# Designing a nanobody against a bacterial rhodanese

The target is a rhodanese from Pseudomonadota.

Target sequence: MPEDAWAMTNAGKAVLVDVRTAEERKFVGHVSGSAHVSWMFGASMVRNPRFLRELEATVAKDSLILLICRSGRRSAAAVEFARQAGFAHIYNVIGGFEGDLDDLQQRGHRNGWRHAGLPWIQD

Starting nanobody, numbered sequentially along the chain: QVQLQESGGGLVQAGGSLRVSCAASGRTSRLKAMAWFRQAPGKEREFLAAMMVNGSTVYGDSVRGRFTISRDYAKNSVDLQLDGLRPEDTAVYYCAARTRWYSSYRESEFDYWGQGTQVTVSS

This is the structural model for those sequences.
């Protein structure tokens, strides 16, 4: 849950890693002080072949790691991928940064980091 | 490539206060955290407090409520205010810094160390 992820990260007991594209961080907004390792690139959503190398270079492998994306799907896939590579304490932030789509195809009305009123910044 | 210089140690009576400072120079833009540790005679280095790149602070259990970490932007330093000092606080106080993200504060996780400053608390 985003509230739990914020509490642990703000206490210095977890590392929040944004796995969205650089463009999403810049223009949609992001959590201040989060690390960034893209799971996919560009509008075409091409998978990052260096994801594990970049993650390991950015965050210690034995750390408590929380991955966040738009709504939780990319970060769930990234968690499973990283676990197979030996990241033992890696978890998905359910609902992501923007949350799931509602019945009107709008995000932020059901769940997500911003829906929970948690701190974030935008360019 | 990062150099750390501690200052402010000395002799103080029990119940007194002291402020230790750590100045960082060199390639400091990639630092993710700066921290204070101490080492009493015959003991392992003990984590005291950390200042994260985003301004968040973390404290070790042994110093709850007595020590305060802060950043002095004018001096580009990270300071530790030591209040309510007791003879068992006598130790060499070390500044440390790291460039990777970790969720813990073990001695081995820090890449750069100062030479330490002695704090002696008399009864």
């Amino acid at each position: 849950m985003p509230e739990d992820a914020w509490a642990m990260t703000n206490a210095g007991k977890a590392v929040l890693v944004d796995v969205r594209t650089a463009e999403e961080r810049k223009f949609v907004g992001h959590v201040s002080g989060s690390a960034h390792v893209s799971w996919m690139f560009g509008a075409s959503m091409v998978r990052n072949p260096r994801f594990l190398r970049e993650l390991e270079a950015t965050v210690a492998k034995d750390s408590l790691i929380l991955l966040i994306c738009r709504s939780g799907r990319r970060s769930a896939a990234a968690v499973e991928f990283a676990r197979q590579a030996g990241f033992a304490h890696i978890y998905n932030v359910i609902g992501g940064f923007e949350g799931d789509l509602d019945d009107l195809q709008q995000r932020g009305h059901r769940n997500g980091w911003r829906h929970a009123g948690l701190p974030w910044i935008q360019d | 490539q990062v150099q750390l210089q501690e200052s402010g140690g000395g002799l103080v009576q029990a119940g007194g206060s002291l402020r230790v400072s750590c100045a960082a120079s060199g390639r400091t833009s990639r630092l993710k955290a700066m921290a204070w540790f101490r080492q009493a005679p015959g003991k392992e280095r003990e984590f005291l407090a950390a200042m994260m790149v985003n301004g968040s602070t973390v404290y070790g259990d042994s110093v709850r409520g007595r020590f305060t970490i802060s950043r002095d932007y004018a001096k580009n330093s990270v300071d530790l205010q030591l209040d309510g000092l007791r003879p068992e606080d006598t130790a060499v106080y070390y500044c440390a810094a790291r460039t990777r993200w970790y969720s813990s504060y073990r001695e081995s996780e820090f890449d750069y160390w100062g030479q330490g400053t002695q704090v002696t608390v008399s009864s």

All structures and binding outcomes here are computational predictions, and none has been measured.

## CDR2 and the middle of CDR3

The first mutant, S56Q, lengthens a small polar side chain in the nanobody's CDR2. Ser56 has no contacts we can trust, because the starting design, our baseline, lacks a reliable binding pose. The swap is disfavored by the calculation. The mutant is just as hard to place, so the comparison is tentative and has no structural explanation.

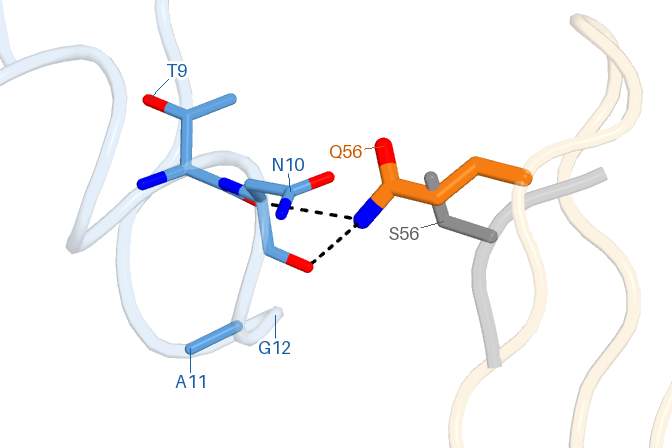
S56Q near target residues Thr9 to Gly12, with the old side chain in gray, the new one in orange and the target's residues in blue. In every panel, a dashed line is a polar contact in that particular model; a bond that most other predictions lack is treated as absent in the text.

S103G removes the side chain of Ser103 in CDR3, which likewise has no established partner. This is expected to reduce affinity. Glycine gives up a hydroxyl and loosens the backbone, but with both poses uncertain we cannot say whether either matters.

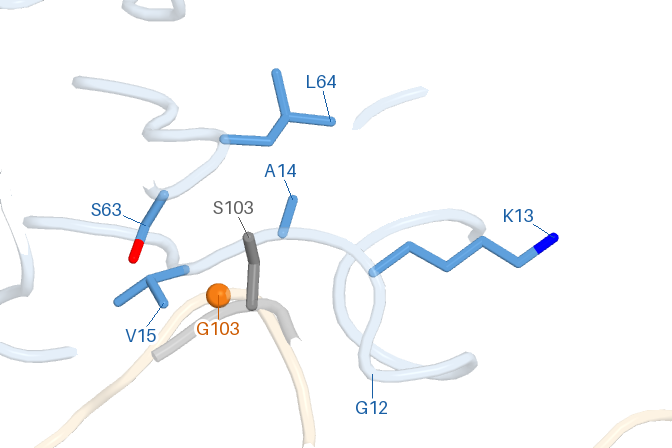
S103G with target residues Gly12 to Val15, Ser63 and Leu64.

N54H/R100L/S103A puts a ring at position 54 in CDR2 and replaces two polar CDR3 side chains with nonpolar ones. None of the old residues has a dependable contact. The calculation disfavors the combination. Again no credible complex emerges, and the three effects cannot be separated.

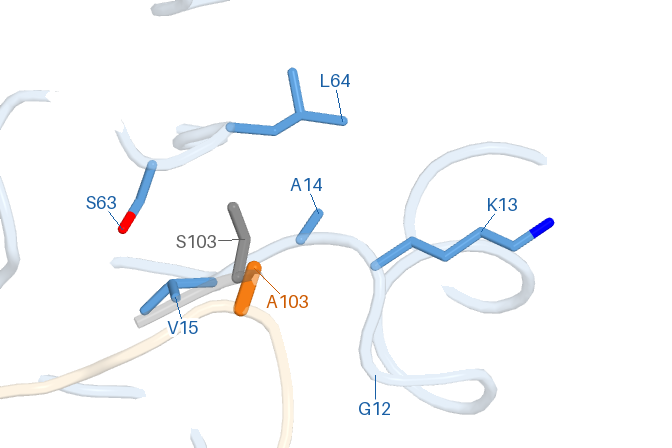
S103A with target residues Gly12 to Val15, Ser63 and Leu64.

R100K/S103D/Y105S keeps a positive charge in CDR3, adds a negative one and removes an aromatic ring, all at positions whose partners are unknown. Affinity is expected to fall. The pose remains unresolved, so this is weak evidence about any one swap.

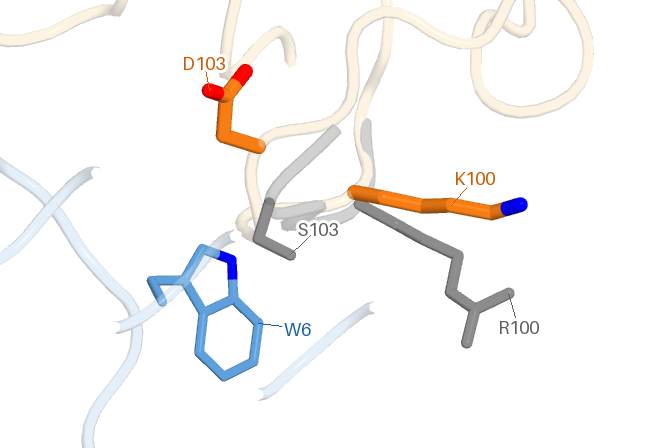
S103D and R100K with target Trp6, the old binder laid onto the new pose.

N54G strips the side chain from CDR2's Asn54, another residue with no assignable contacts. This swap is expected to enhance affinity, and the nanobody now takes up a credible pose, with Gly54 just brushing the target's Ser32 and Gly33. So light a contact hardly explains the gain. Glycine may instead relieve crowding, or allow a backbone turn that other residues find costly. N54G is carried into the baseline.

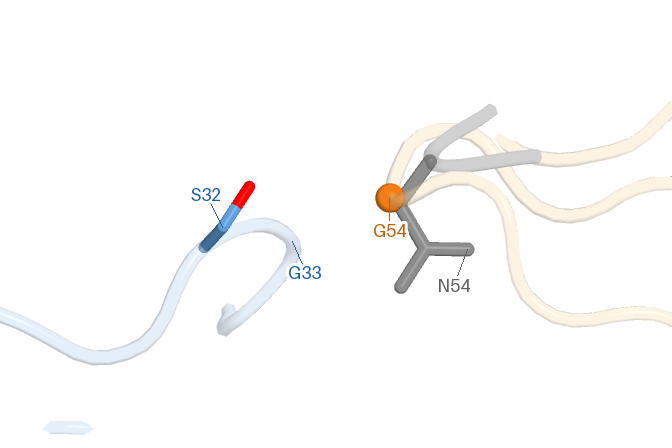
N54G beside target Ser32 and Gly33.

## CDR2 and the large side chains of CDR3

G54T/Y102H/R106Y puts a branched residue where Gly54 skims the target and changes two CDR3 side chains. In the baseline, Tyr102 rests against target Ala60, and Arg106 forms a salt bridge with target Asp62. The mutant is expected to reduce affinity sharply, and its pose becomes unreliable. Tyrosine cannot replace arginine's charge, histidine offers less packing surface, and threonine may strain CDR2. Any of these could be responsible.

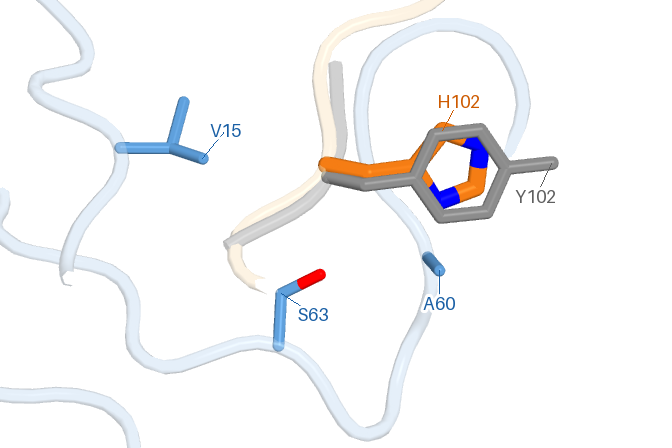
Y102H with target Val15, Ala60 and Ser63.

Y105F removes a single hydroxyl from CDR3. Tyr105 lies against the target's Gly12 and hydrogen bonds to its backbone. The calculation strongly favors this swap. Phe105 keeps the packing on Gly12 without the hydrogen bond, and three contacts appear elsewhere: binder Met52 on target Gly12, binder Val58 on target Ala11, and binder Ser103 on target Lys13.

A hydrogen bond is not automatically an asset, since its partners must shed water and meet at the right geometry. Here the hydroxyl may have held the nanobody slightly away from a better fit. Y105F joins N54G in the baseline.

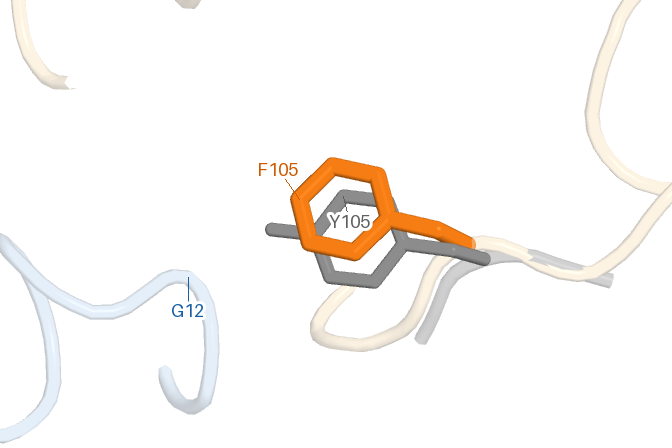
Y105F against target Gly12.

M52R/G54D/R100L adds two charges to CDR2 and takes one from CDR3. Beforehand, Met52 packs against target Gly12, Gly54 grazes target Ser32 and Gly33, and Arg100 hydrogen bonds to the backbone of target Glu56 and Val59. A large loss of affinity is expected.

The mutant still docks, but its contacts shift. Arg52 lies on target Gly33, whose backbone gains hydrogen bonds with binder Asp54 and Trp101, while Leu100 packs along target Thr58, Val59 and Ala60. Meanwhile binder Ser56 loses its hydrogen bond to target Asn10, binder Val58 leaves target Ala11, and Trp101 leaves target Val59. The new contacts apparently fail to repay those lost, though no single swap can be blamed.

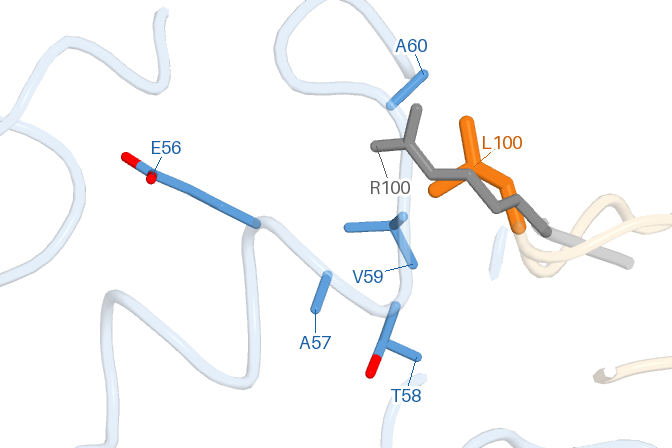
R100L alongside target residues Glu56 to Ala60.

## Around binder positions 103 and 54

S103D, now on its own, places a carboxylate in the middle of CDR3. In the baseline, Ser103 nestles among the target's Lys13, Ala14, Ser63 and Leu64. Its backbone hydrogen bonds to Ser63, and its hydroxyl to the backbone of Leu64. The swap is heavily disfavored by the calculation, and no dependable pose remains. Aspartate is larger, costly to pull out of water and unable to donate a hydrogen bond as serine can, which probably makes it a poor match for this niche.

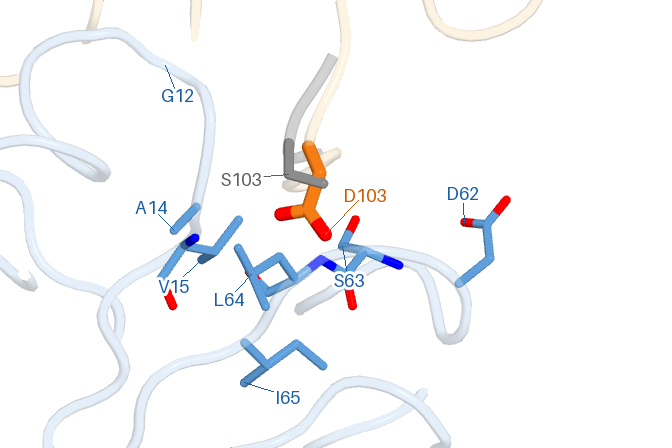
S103D laid onto the earlier design's pose, with target residues including Ala14, Asp62, Ser63 and Leu64.

G54A adds just a methyl group where CDR2 passes the target's Ser32 and Gly33. It is expected to reduce affinity. Ala54 makes the same faint contact as glycine, so the contacts do not explain the difference. The result does fit the idea that this position needs minimal bulk or glycine's backbone freedom.

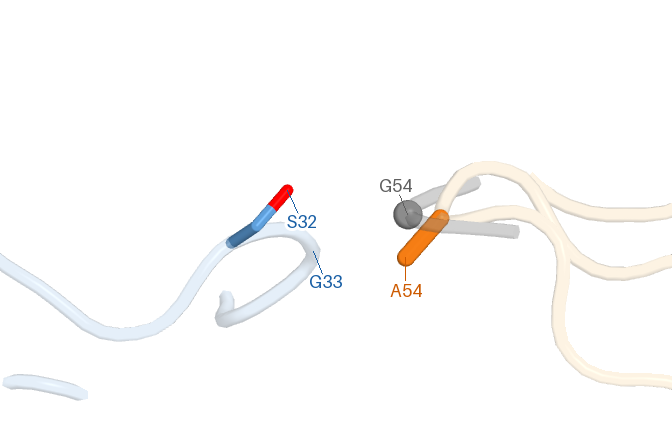
G54A beside target Ser32 and Gly33.

S103R brings a long, positive side chain to the spot where serine bonds with the target's Ser63 and Leu64. Predicted affinity drops steeply, and the nanobody can no longer be placed reliably. With both charges now disfavored, a shortage of room looks a likelier cause than the sign of the charge.

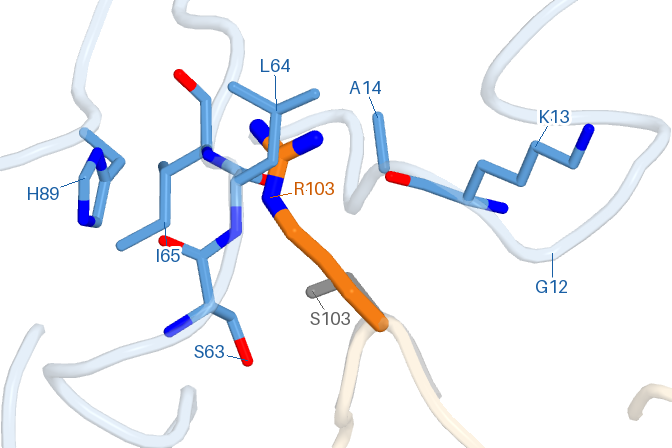
S103R laid onto the earlier design's pose, with target residues including Lys13, Ser63, Leu64 and His89.

S103T keeps the hydroxyl that serine offers to the backbone of target Leu64 and adds a methyl beside it. The calculation strongly disfavors even this conservative swap, which leaves no convincing pose. Having a hydroxyl is evidently not enough. Threonine's branch may crowd the site or turn the hydroxyl away from its partner.

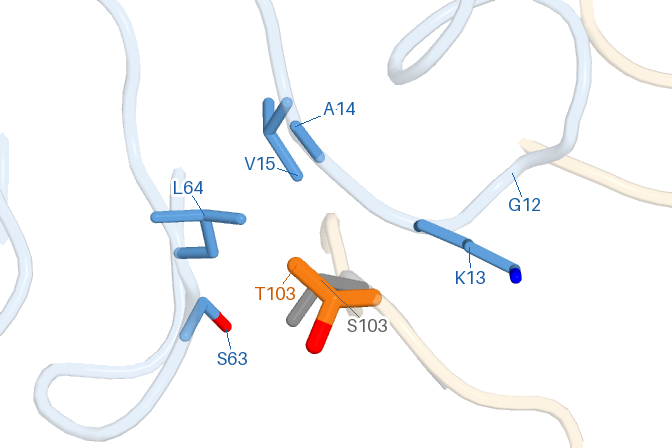
S103T with target residues Gly12 to Val15, Ser63 and Leu64.

G54I/V58T/S103A changes the glycine near target Ser32 and Gly33, the binder valine that rests on target Ala11, and the serine bonded to target Leu64. Affinity is expected to fall a long way, and the pose is lost. Isoleucine adds bulk to CDR2, threonine makes a nonpolar contact more polar, and alanine drops the hydroxyl. Each is a plausible cost, but this mutant cannot tell us which dominates.

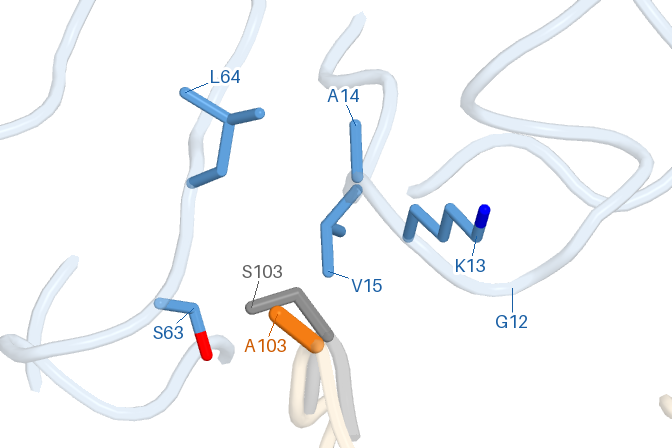
S103A laid onto the earlier design's pose, with target residues Gly12 to Val15, Ser63 and Leu64.

G54Y sets a large aromatic ring where glycine only brushes the target's Ser32 and Gly33. This is expected to reduce affinity greatly, and it leaves the binding mode uncertain. Alanine cost less and kept the pose, which suggests that the penalty here grows with bulk. A residue that makes little contact does not necessarily have space to fill.

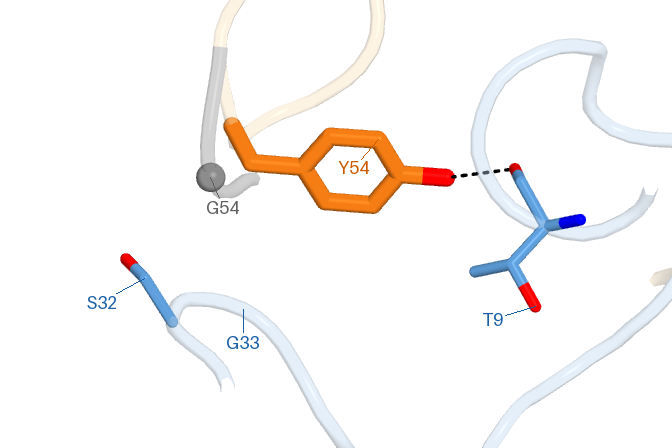
G54Y with target Thr9, Ser32 and Gly33.

S103H tries a ring that can donate or accept hydrogen bonds in place of the serine tucked among target Lys13, Ala14, Ser63 and Leu64. The calculation comes out firmly against it and finds no trustworthy pose. Like aspartate, arginine and threonine, histidine is bigger than serine, so a tight fit remains the simplest explanation.

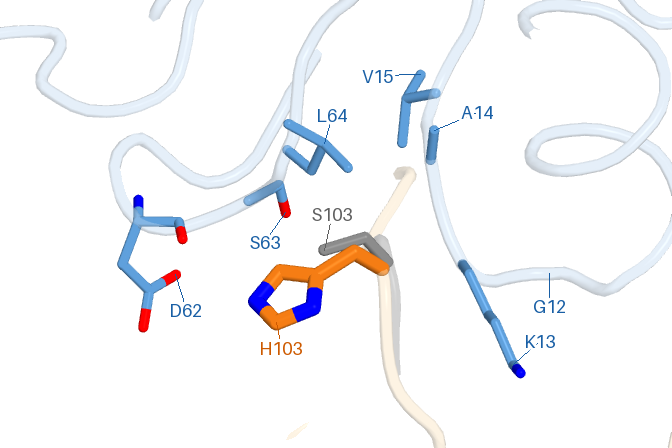
S103H laid onto the earlier design's pose, with target residues Gly12 to Val15 and Asp62 to Leu64.

## Across the three CDR loops

M34I/V58K/R100L alters one residue in each loop. Met34 in CDR1 has no consistent target contact, binder Val58 sits on target Ala11, and Arg100 bonds to the backbone of target Glu56 and Val59. The trio is expected to reduce affinity substantially, and no reliable complex forms. Lysine brings a charge to a small nonpolar contact, and leucine's side chain cannot make arginine's hydrogen bonds. Either might hurt, as might an indirect effect of Ile34.

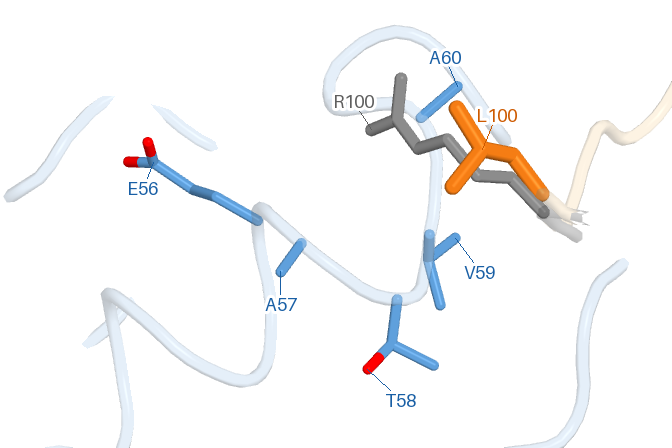
R100L laid onto the earlier design's pose, with target residues Glu56 to Ala60.

G54Y/V58A/Y102R enlarges the glycine beside target Ser32 and Gly33, trims the binder valine on target Ala11, and replaces the ring on target Ala60 with a charged chain. It is strongly disfavored by the calculation, again without a credible pose. G54Y alone already brings a large predicted loss, so we learn little about the other two swaps.

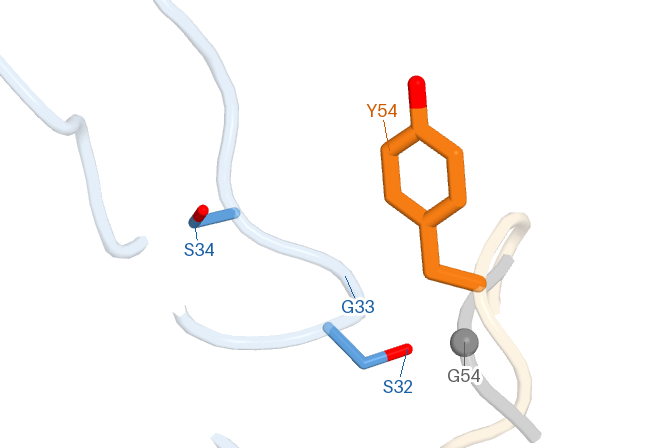
G54Y with target Ser32, Gly33 and Ser34.

M34T/R100K/W101Y pairs a CDR1 change with two conservative CDR3 swaps. Met34 makes no lasting target contact, and Arg100 bonds to the backbone of target Glu56 and Val59. Trp101 packs among the target's Val15, Ser34, Ala35, Thr58 and Val59, while its backbone hydrogen bonds to that of target Thr58 and Ala60. This mutant is expected to enhance affinity greatly.

Tyr101 keeps all those contacts and adds a hydrogen bond to the backbone of target Gly33. Lys100 retains the bond to target Glu56, gives up the one to Val59, and packs along target Thr58 and Val59. Thr34 still has no steady partner. Tyrosine may reach Gly33 without disturbing the rest of the interface, unlike Trp101 in M52R/G54D/R100L, where that bond came with losses elsewhere. The credit nevertheless belongs to the three swaps together, and all are kept.

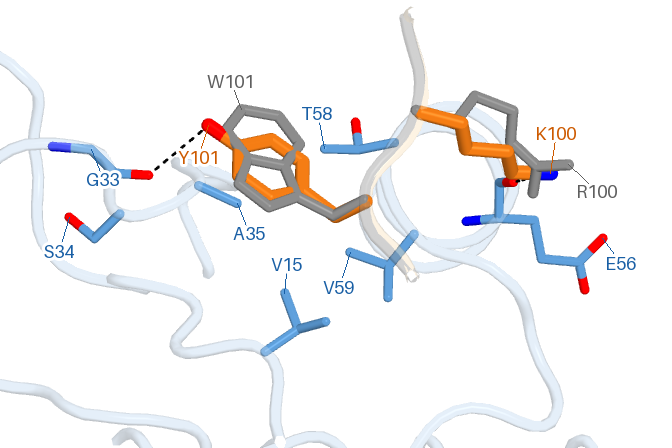
W101Y and R100K with target Val15, Gly33, Ser34, Ala35, Glu56, Thr58 and Val59.

## What this target wants from a binder

The best design overall is M34T/N54G/R100K/W101Y/Y105F, which has a confidently modelled interface and is expected to bind far better than the starting nanobody.

Final sequence: QVQLQESGGGLVQAGGSLRVSCAASGRTSRLKATAWFRQAPGKEREFLAAMMVGGSTVYGDSVRGRFTISRDYAKNSVDLQLDGLRPEDTAVYYCAARTKYYSSFRESEFDYWGQGTQVTVSS

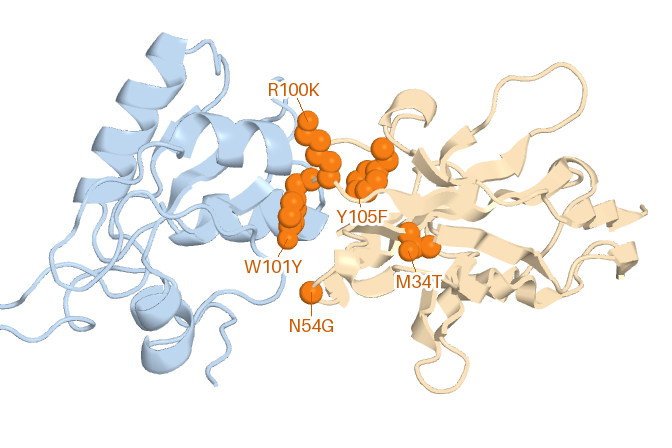
The final complex, with the target in pale blue, the binder in pale orange and the side chains that differ from the start as orange spheres.

The predictions favor an interface carried mainly by CDR3. At binder position 101 they favor an aromatic ring, here tyrosine, that packs around target Val15 and reaches the backbone of target Gly33. Beside it, lysine at 100 offers both a hydrogen bond donor and a chain to pack with. Position 103 calls for serine, small enough to sit against target Ser63 and Leu64, and 105 for phenylalanine on target Gly12. Tyr102 on target Ala60 and Arg106 paired with target Asp62 look worth keeping, though neither was changed alone.

CDR2 adds support through nonpolar Met52, Val53 and Val58, which rest on target Gly12, Gly33 and Ala11 respectively, and through Ser56, which hydrogen bonds to target Asn10. At position 54, the predictions favor glycine.

They argue against added bulk at binder positions 54 and 103, and against tyrosine's hydroxyl at 105. Leucine at 100 and replacements for Val58 are also suspect, although they appear only in combinations. Overall, the calculation favors a close fit to this target's small residues and exposed backbone, with hydrogen bonds that leave the surrounding packing intact.